# Fitting a nanobody to the ApaG domain of F-box only protein 3

Target, the ApaG domain of human F-box only protein 3: VATTGDITVSVSTSFLPELSSVHPPHYFFTYRIRIEMSKDALPEKACQLDSRYWRITNAKGDVEEVQGPGVVGEFPIISPGRVYEYTSCTTFSTTSGYMEGYYTFHFLYFKDKIFNVAIPRFHMACPTFRV

Starting nanobody: EVQLVESGGGLVQPGGSLRLSCAASGFTYVFAFGIHWVRRAPGKGEELVARLHPLSGKTYYADSVKGRFTISADISKNTAYLQMNSLRVEDTAVYYCARDSGIGPDGANIDELAHWGQGTLVTVSS

Backbone model:
């Protein structure tokens, strides 16, 4: 969980063994993102997501960076009391890894004003491997 | 490397139906990262017809095809589909399936598309 101004980003994760393999190693995870603005925020704080940035690191320290427009094909508007959720996925060649980054937003009523909203680092690990 | 192969195109009368398939190979779960159907008609550029992000369930359809086309995917079979109903002459085009490179989590924008099939021709004519 991380809060940037009036916006809070929360993440939950799951390991999907049915889409994973050991030979070759690829470990499939889903994550659900919840982006919400406090109901007490001023109406002029309403904003729209423009882009995302991810830094993705596996257990060997290999890093991948992703920059792109929107999330899952959408450019959500976040306003006081609104919650936006989406689910996506990642894979690692290692049994664990983590992701972190930020979203870039602009204010609806002040479109020249842009700002970043932190995505907290979240870790994903295969729950059981040694058996 | 990812390879995408479209099939199911052909000649069909207006009002008819076709189901396009896109089979992926090269790695598993290709369509968990999203799938796009794009068409190129004579005298027009590329048009995004439909997009599906299967994990979020979020879809997009071009206004020209809403209510007539349905995108779907079977992640375990590494296959995506486009069901096209009530076909019109204006739907005549080469249809491509595409996805991003698989290195873009949360990606689903046409500008991020890195893997394309060879296309399948759909001709709607009486």
């Amino acid at each position: 969980v991380a809060t940037t101004g009036d916006i809070t980003v929360s993440v939950s994760t799951s390991f999907l063994p049915e889409l994973s393999s050991v030979h070759p190693p690829h470990y499939f995870f889903t994550y659900r993102i919840r982006i919400e603005m406090s109901k007490d925020a001023l109406p002029e704080k309403a904003c729209q997501l423009d882009s995302r940035y991810w830094r993705i690191t596996n257990a060997k320290g290999d890093v991948e960076e992703v920059q792109g427009p929107g999330v899952v094909g959408e450019f959500p508007i976040i306003s006081p009391g609104r919650v936006y959720e989406y689910t996506s996925c990642t894979t690692f060649s290692t049994t664990s890894g983590y992701m972190e980054g930020y979203y870039t937003f602009h204010f609806l009523y002040f479109k020249d004003k842009i700002f970043n909203v932190a995505i907290p680092r979240f870790h994903m690990a295969c729950p059981t491997f040694r058996v | 490397e990812v390879q995408l192969v479209e099939s199911g195109g052909g000649l069909v009368q207006p009002g008819g139906s076709l189901r396009l398939s896109c089979a992926a190979s090269g790695f598993t779960y290709v369509f968990a990262f999203g799938i796009h159907w794009v068409r190129r008609a004579p005298g027009k550029g590329e048009e995004l017809v439909a997009r599906l992000h299967p994990l979020s369930g979020k879809t997009y359809y071009a206004d020209s095809v809403k209510g007539r086309f349905t995108i779907s995917a079977d992640i375990s079979k590494n296959t995506a589909y486009l069901q096209m109903n009530s076909l019109r002459v204006e739907d005549t085009a080469v249809y491509y399936c595409a996805r991003d490179s698989g290195i873009g989590p949360d990606g689903a924008n046409i500008d991020e598309l890195a893997h394309w099939g060879q296309g399948t021709l759909v001709t709607v004519s009486s």

The site is a face of beta strands and their neighboring loops. The binder's CDR1 lies against target F28 and C89, CDR2 covers target V72 and S88, and CDR3 reaches target Y31, R52 and W54. Numbering is sequential along each chain, not by an antibody scheme, and residues belong to the binder unless marked as the target's.

All structures and binding outcomes here are computed predictions, not measurements. Each mutant is made from the running best, initially the starting nanobody, and compared with it.

## 1. Positions 29, 51 and 104

The predicted effect of Y29->T/R51->Q/G104->Y is about neutral for binding. T29 gives up target T91 but reaches target L19 and hydrogen-bonds to target H26. Q51 loses the arginine's bond to the backbone of target G73, and Y104 only grazes the surface. Gains and losses may cancel, and the starting design stays.

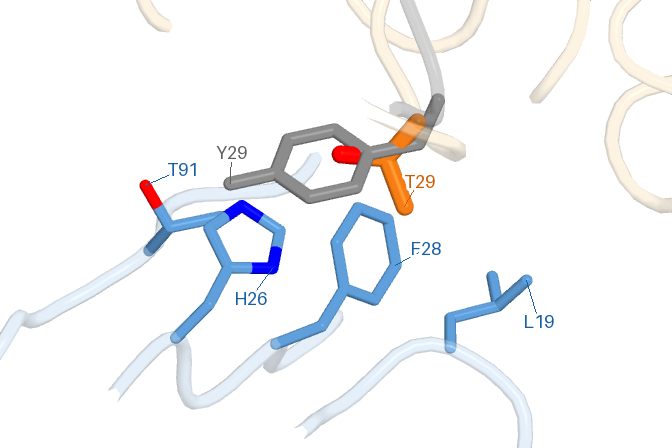
Y29->T near target L19, H26, F28 and T91, with the old side chain gray, the new one orange and target residues blue. Here and below, any dashes link polar atoms that lie close in one sampled model; some don't hold up in repeat predictions, and the text doesn't count them.

## 2. Positions 55, 103 and 104

Introduced into the binder, L55->I/I103->R/G104->N improves predicted affinity. I55 keeps the leucine's contacts and adds target F28. Two marginal CDR3 positions find polar partners: R103 forms a salt bridge with target E64, and N104 hydrogen-bonds to target R52. Polar side chains plausibly suit this charged patch, though no single swap can take the credit. This mutant becomes the running best.

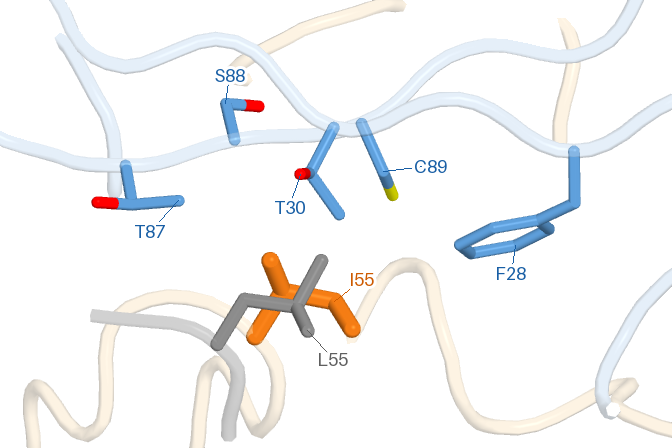
L55->I among target F28, T30, T87, S88 and C89.

## 3. Positions 28, 32 and 105

The modeled grip of T28->K/A32->I/P105->A neither tightens nor loosens appreciably. K28 makes no lasting contact, while the larger I32 reaches target L19. A105 sheds the proline's packing against target I56, V66 and M99, and the R103 salt bridge disappears. The CDR1 gain may offset the CDR3 losses. None of these swaps is kept.

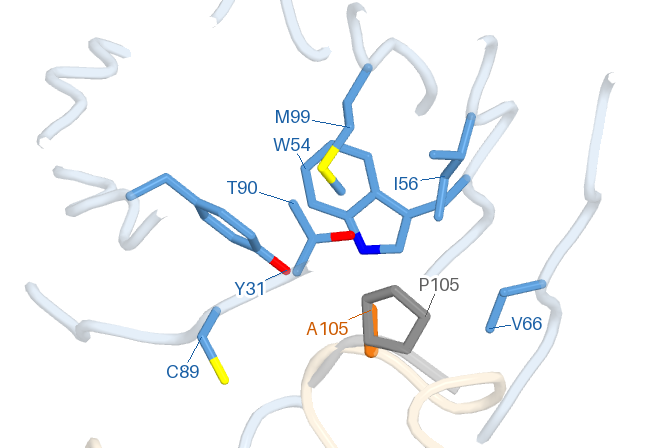
P105->A near target W54, I56, V66 and M99.

## 4. Positions 32, 56 and 105

The binder with A32->I/S56->A/P105->A is expected to bind less avidly than the running best. I32 again reaches target L19, and A56 rests on target V72. A105 trades the proline's contacts for a backbone bond to target C89, while N104 loses its bond to target R52. This rearrangement of CDR3 may cost more than the added packing repays.

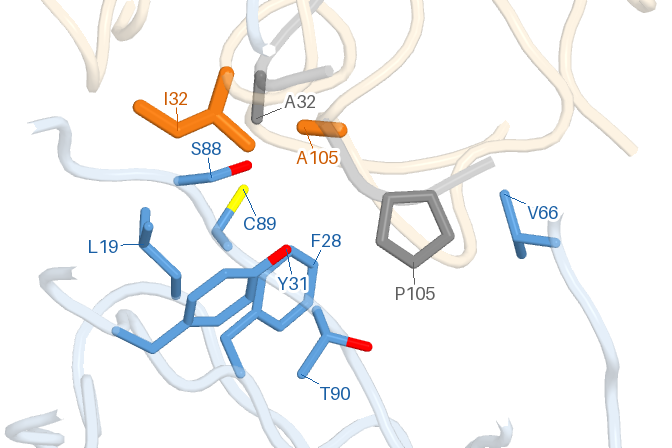
P105->A and A32->I with target L19, F28, V66 and C89.

## 5. Positions 105, 106 and 107

P105->M/D106->W/G107->A is a slight setback for predicted binding. D106 normally hydrogen-bonds to target Y31, W54, Y86 and S88. Tryptophan cannot imitate that compact carboxylate and lies against target V72 and G73 instead. M105 hardly engages, A107 has no steady partner, and the pose shifts. The contacts do not explain why the penalty is so small.

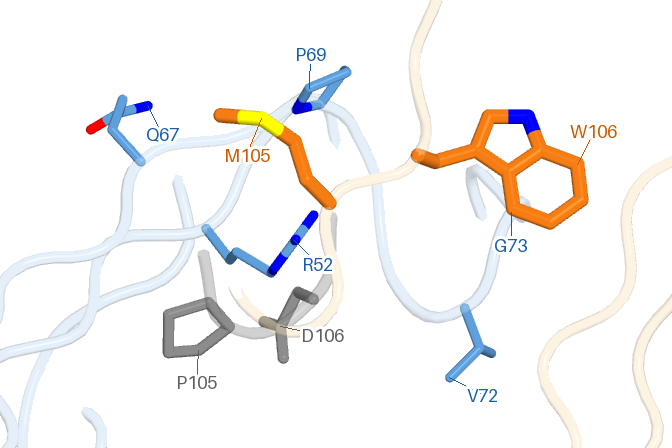
D106->W and P105->M near target R52, Q67, V72 and G73, with the old binder laid onto the new pose.

## 6. Positions 56, 102 and 103

For S56->A/G102->P/R103->N, the computed effect is roughly neutral. A56 touches target T87, and P102 has no stable contact. N103 remains against target E64 but lacks the charge for a salt bridge. New contacts between R51 and target V72 may compensate. The running best is unchanged.

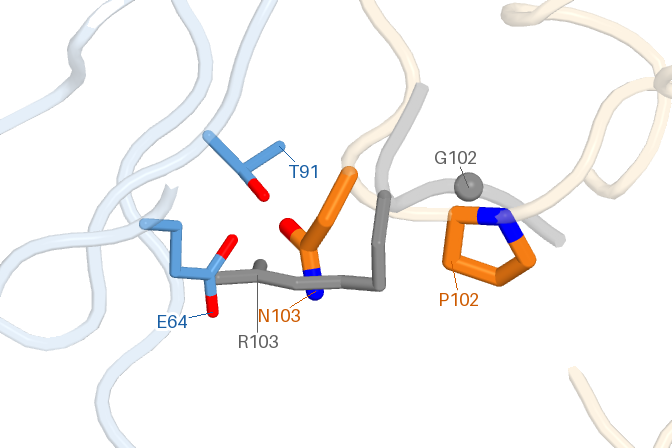
R103->N and G102->P beside target E64 and T91.

## 7. Positions 53, 104 and 112

With H53->T/N104->T/E112->Q, predicted affinity is compromised. The shorter T53 largely withdraws from target V72 and S88. Target R52 loses both its hydrogen bond from position 104 and its salt bridge from position 112, where the uncharged glutamine bonds to the backbone of target Q67. Depriving that arginine of partners is a likely cost, as is the loss of the R103 salt bridge.

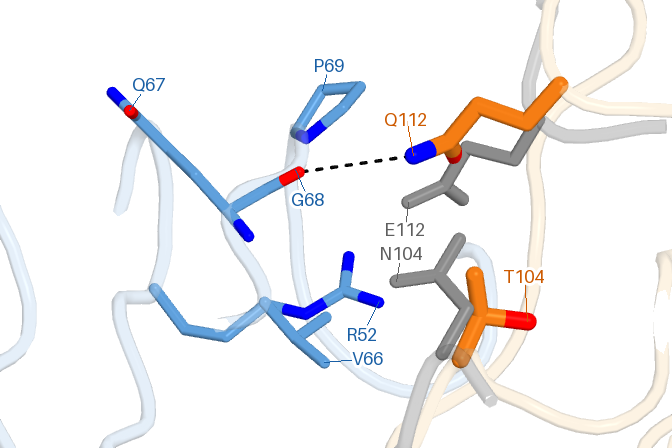
E112->Q and N104->T around target R52, V66, Q67 and P69.

## 8. Positions 103, 104 and 107

The predicted grip of the R103->L/N104->G/G107->A mutant loosens. Leucine cannot pair with target E64, and glycine has no side chain to bond to target R52. A107 remains marginal, and E112 also loses its salt bridge to target R52. Again, the result suggests that this polar network matters as a group.

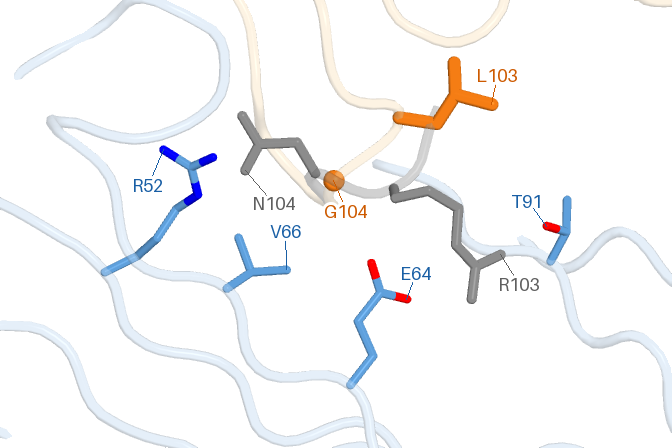
N104->G and R103->L with target R52, E64, V66 and T91.

## 9. Positions 104, 105 and 109

The binder with N104->W/P105->L/N109->W is predicted to bind less avidly than the running best. W104 leans on target Q67 and holds target R52 only through its backbone. L105 exchanges target V66 and M99 for target T90. W109 still touches target P69 but loses the asparagine's hydrogen bond, and the R103 salt bridge goes too. Bulk seems a poor substitute for these polar links.

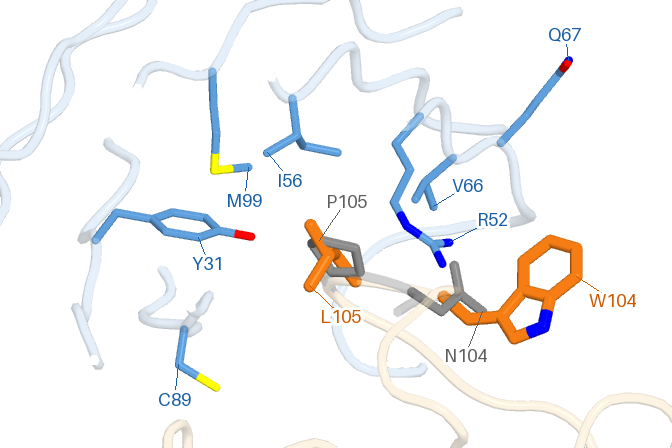
P105->L and N104->W near target R52, I56, V66 and Q67.

## 10. Positions 32, 56 and 102

Introduced into this binder, A32->I/S56->A/G102->P is a predicted improvement. I32 spans the hydrophobic pair of target L19 and F28, where alanine reaches only the latter, and A56 settles against target V72. P102 has no steady contact but may stiffen CDR3. Mutant 4 shares the first two swaps, so the difference appears to lie in adding P102, retaining P105, or both. This is the new running best.

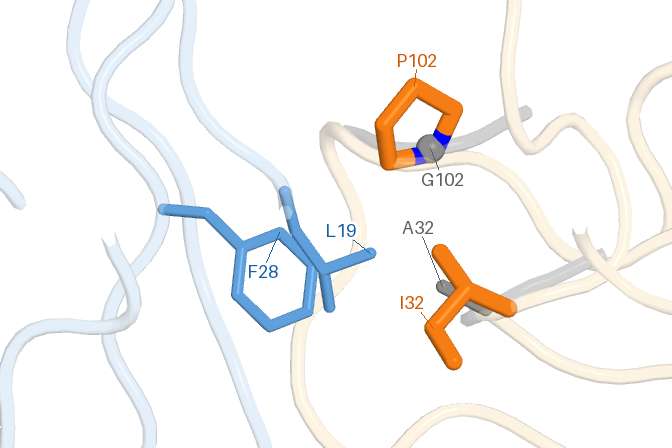
A32->I and G102->P, with target L19 and F28.

## 11. Positions 32, 55 and 104

The modeled effect of I32->A/I55->F/N104->Y is strongly unfavorable. A32 no longer reaches target L19. F55 contacts target L16 and L19 at the expense of target T87 and S88. Y104 lies on target V66 without the bond to target R52. The aromatic rings find new neighbors, but these apparently cannot replace the old ones.

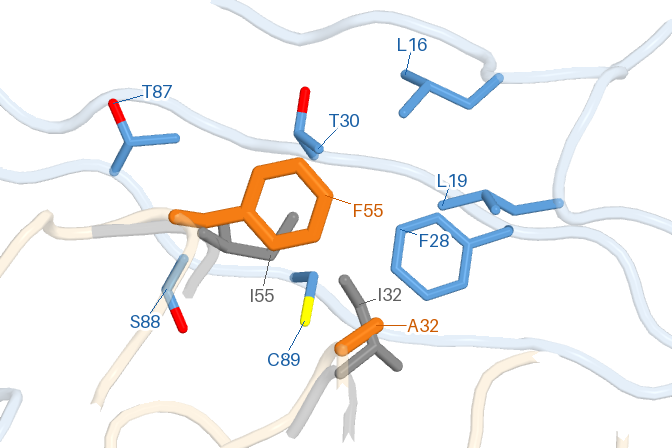
I55->F and I32->A among target L16, L19, F28, T87 and S88.

## 12. Positions 103, 106 and 112

R103->N/D106->W/E112->D gives a predicted affinity that is severely compromised. The swaps remove the charge facing target E64, replace the hydrogen-bonding D106 and shorten the acid paired with target R52. The mutant cannot be placed reliably on the target, so its new contacts are unknown, and blaming these polar losses remains an inference.

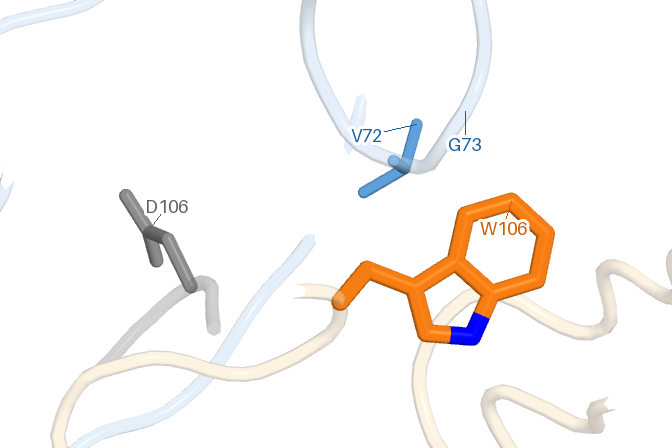
D106->W near target V72 and G73, with the old binder laid onto the new pose.

## 13. Positions 33, 56 and 105

The computed grip of F33->M/A56->W/P105->L loosens greatly. M33 loses target T91, while W56 adds target Y86 and T87, and L105 adds target W54 and T90. Meanwhile, R51 and H53 let go of target G73 and V72. The added bulk may displace CDR2, a reminder that a larger side chain can gain contacts while its neighbors lose theirs.

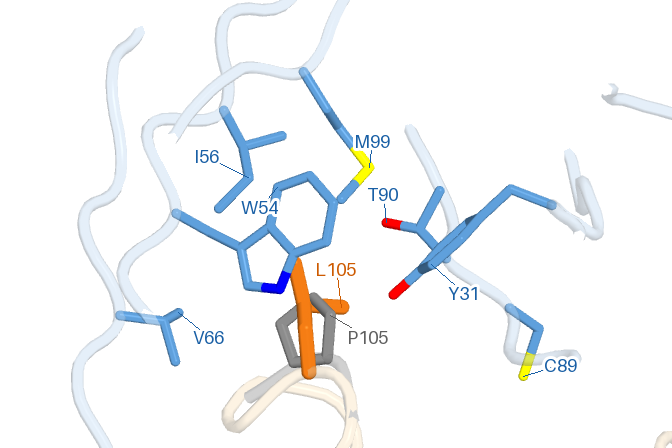
P105->L among target W54, I56, V66, T90 and M99.

## 14. Positions 105, 106 and 109

The binder with P105->V/D106->V/N109->M is expected to bind far less avidly than the running best. V105 leaves the proline's partners for target C89. The nonpolar V106 cannot sustain the aspartate's hydrogen bonds, and M109 touches target P69 without bonding to its backbone. Stripping CDR3 of these polar groups probably accounts for much of the loss.

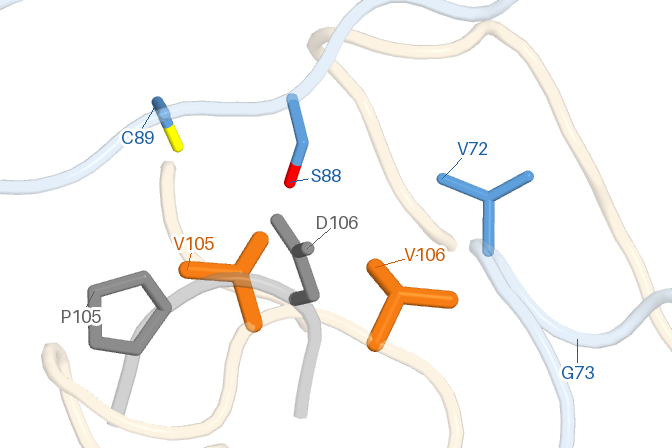
D106->V and P105->V near target V72, G73, S88 and C89, with the old binder laid onto the new pose.

## 15. Positions 103, 104 and 105

R103->T/N104->G/P105->A is a setback for modeled binding. T103 hydrogen-bonds to target E64 in place of the salt bridge. G104 and A105 leave target R52 and use their backbones to bond to target S88, C89 and T90, while D106 loses packing against target W54 and Y86. The loop seems to adopt another, less favorable arrangement.

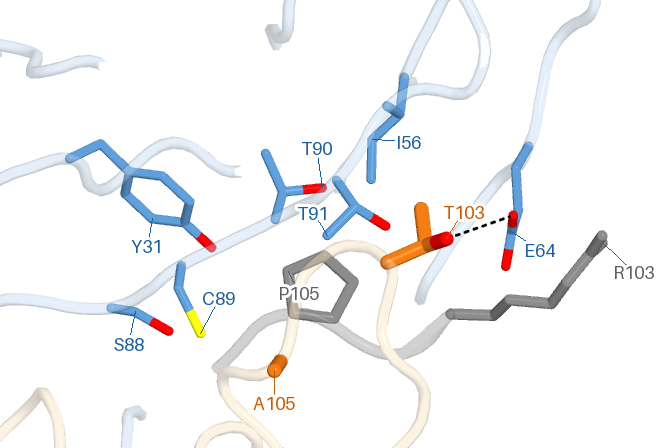
P105->A and R103->T with target I56, E64, S88 and C89.

## 16. Positions 51, 53 and 106

For R51->N/H53->L/D106->Y, the predicted effect is unfavorable. N51 no longer reaches target G73, whereas L53 preserves contact with target V72. Y106 lies along target V72, T87 and S88 and bonds to the backbone of target T87. That is probably a poor exchange for the aspartate's network.

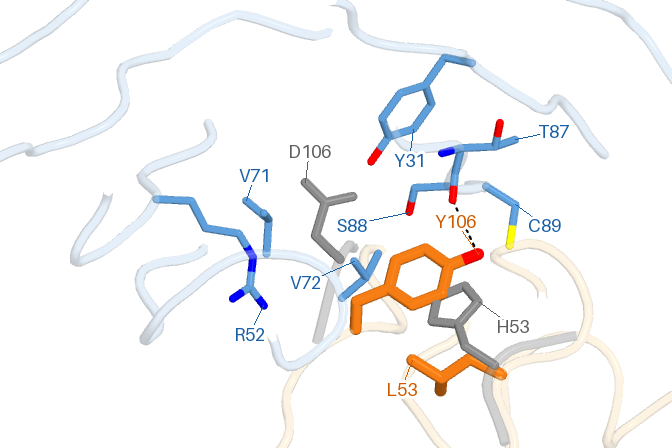
D106->Y and H53->L near target Y31, V72, T87 and S88.

## 17. Positions 51, 108 and 109

Introduced into the binder, R51->S/A108->T/N109->L sharply lowers predicted affinity. In the running best, R51 and N109 bond to the backbone of target G73 and P69, and the small A108 fits against target V72. The swaps may disturb this whole stretch, but the modeled pose is too uncertain to show how.

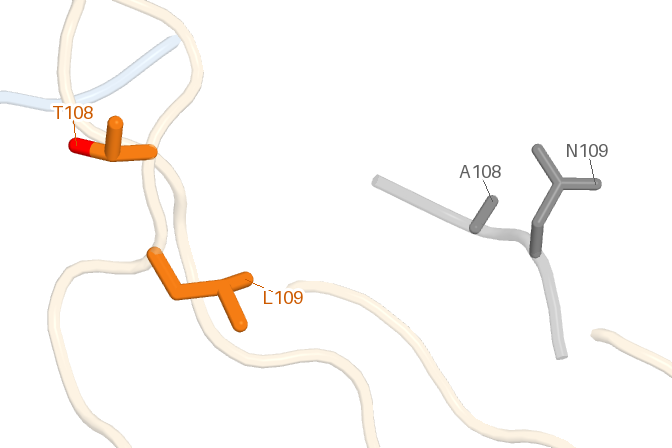
N109->L and A108->T, with the old binder laid onto the new pose and no target residue close enough to draw.

## 18. Positions 30, 100 and 105

The predicted grip of V30->S/D100->L/P105->A tightens. Positions 30 and 100 have no steady target contact before or after. A105 gives up the proline's partners for target C89, R103 gains packing against target I56 and E64, and N104 gains target V66. However, D106 loses some packing, and R51 loses its bond to target G73. Since earlier mutants with A105 show no gain, L100 may help by reshaping CDR3, but the contacts do not settle this. All three swaps are carried forward.

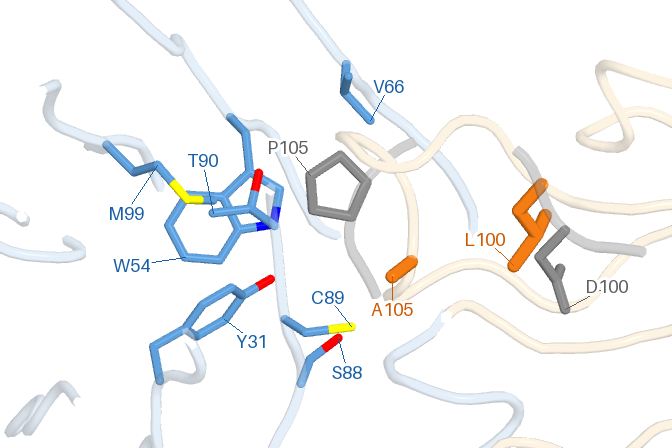
P105->A and D100->L with target Y31, W54, V66 and C89.

## 19. Positions 32, 55 and 103

The binder with I32->V/I55->F/R103->N is predicted to bind less avidly than the running best. V32 retains target L19 and F28. F55 again abandons target T87 and S88 for target L16 and L19. N103 hydrogen-bonds to target E64 but loses the salt bridge and a bond to target T91. Positions 55 and 103 are therefore the likelier causes.

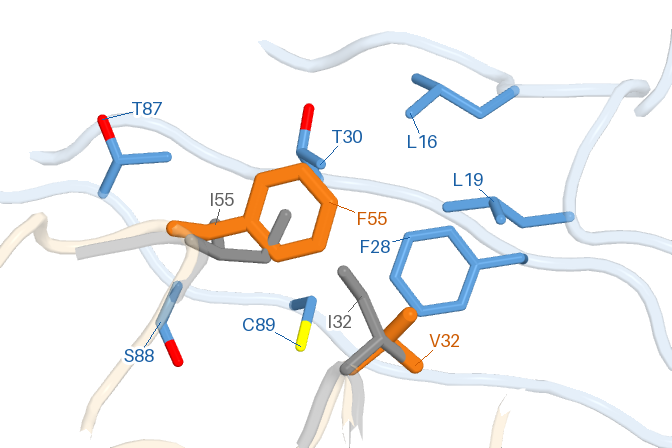
I55->F and I32->V among target L16, L19, F28, T87 and S88.

## The resulting design

The overall best is mutant 18, which has a confidently modeled interface and is predicted to bind far better than the start. It carries V30->S/A32->I/L55->I/S56->A/D100->L/G102->P/I103->R/G104->N/P105->A.

Its sequence: EVQLVESGGGLVQPGGSLRLSCAASGFTYSFIFGIHWVRRAPGKGEELVARLHPIAGKTYYADSVKGRFTISADISKNTAYLQMNSLRVEDTAVYYCARLSPRNADGANIDELAHWGQGTLVTVSS

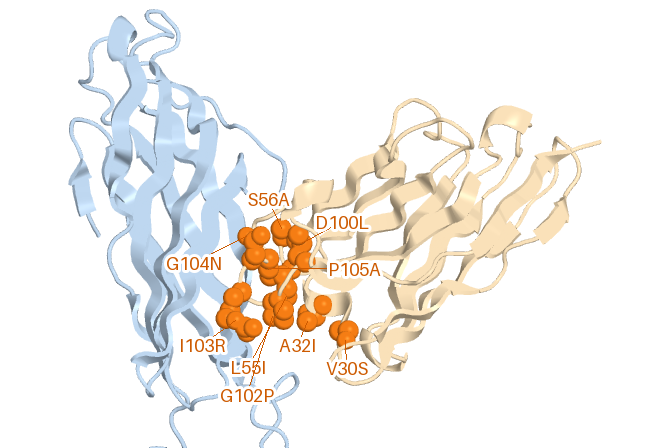
The whole final complex, with the target pale blue, the binder pale orange and the side chains that differ from the start as orange spheres.

## What this target wants from a binder

Because the swaps come in groups, preferences at single positions are inferences. In CDR3, the predictions favor matched polar side chains: aspartate at 106 for the hydrogen-bond donors of target Y31 and W54, asparagine at 104 and glutamate at 112 for target R52, and arginine at 103 for target E64, although asparagine at 103 is tolerated in one combination. Position 105 suits a compact residue, proline or alanine depending on the surrounding loop. L100 and P102 accompany predicted gains without steady target contact, perhaps through loop shape.

In CDR1 and CDR2, the predictions favor close hydrophobic packing. I32 covers target L19 and F28, F33 and I55 lie across target F28 and the strand around target C89, and H53 and the small A56 meet target V72. Beside them, K58 forms a salt bridge with target E74, though its contribution is untested.

The predictions argue against phenylalanine at 55, tryptophan at 56, larger side chains at 105 and hydrophobic replacements for N109. Above all, they favor keeping D106 and the partners of target R52 rather than trading their polar bonds for bulk.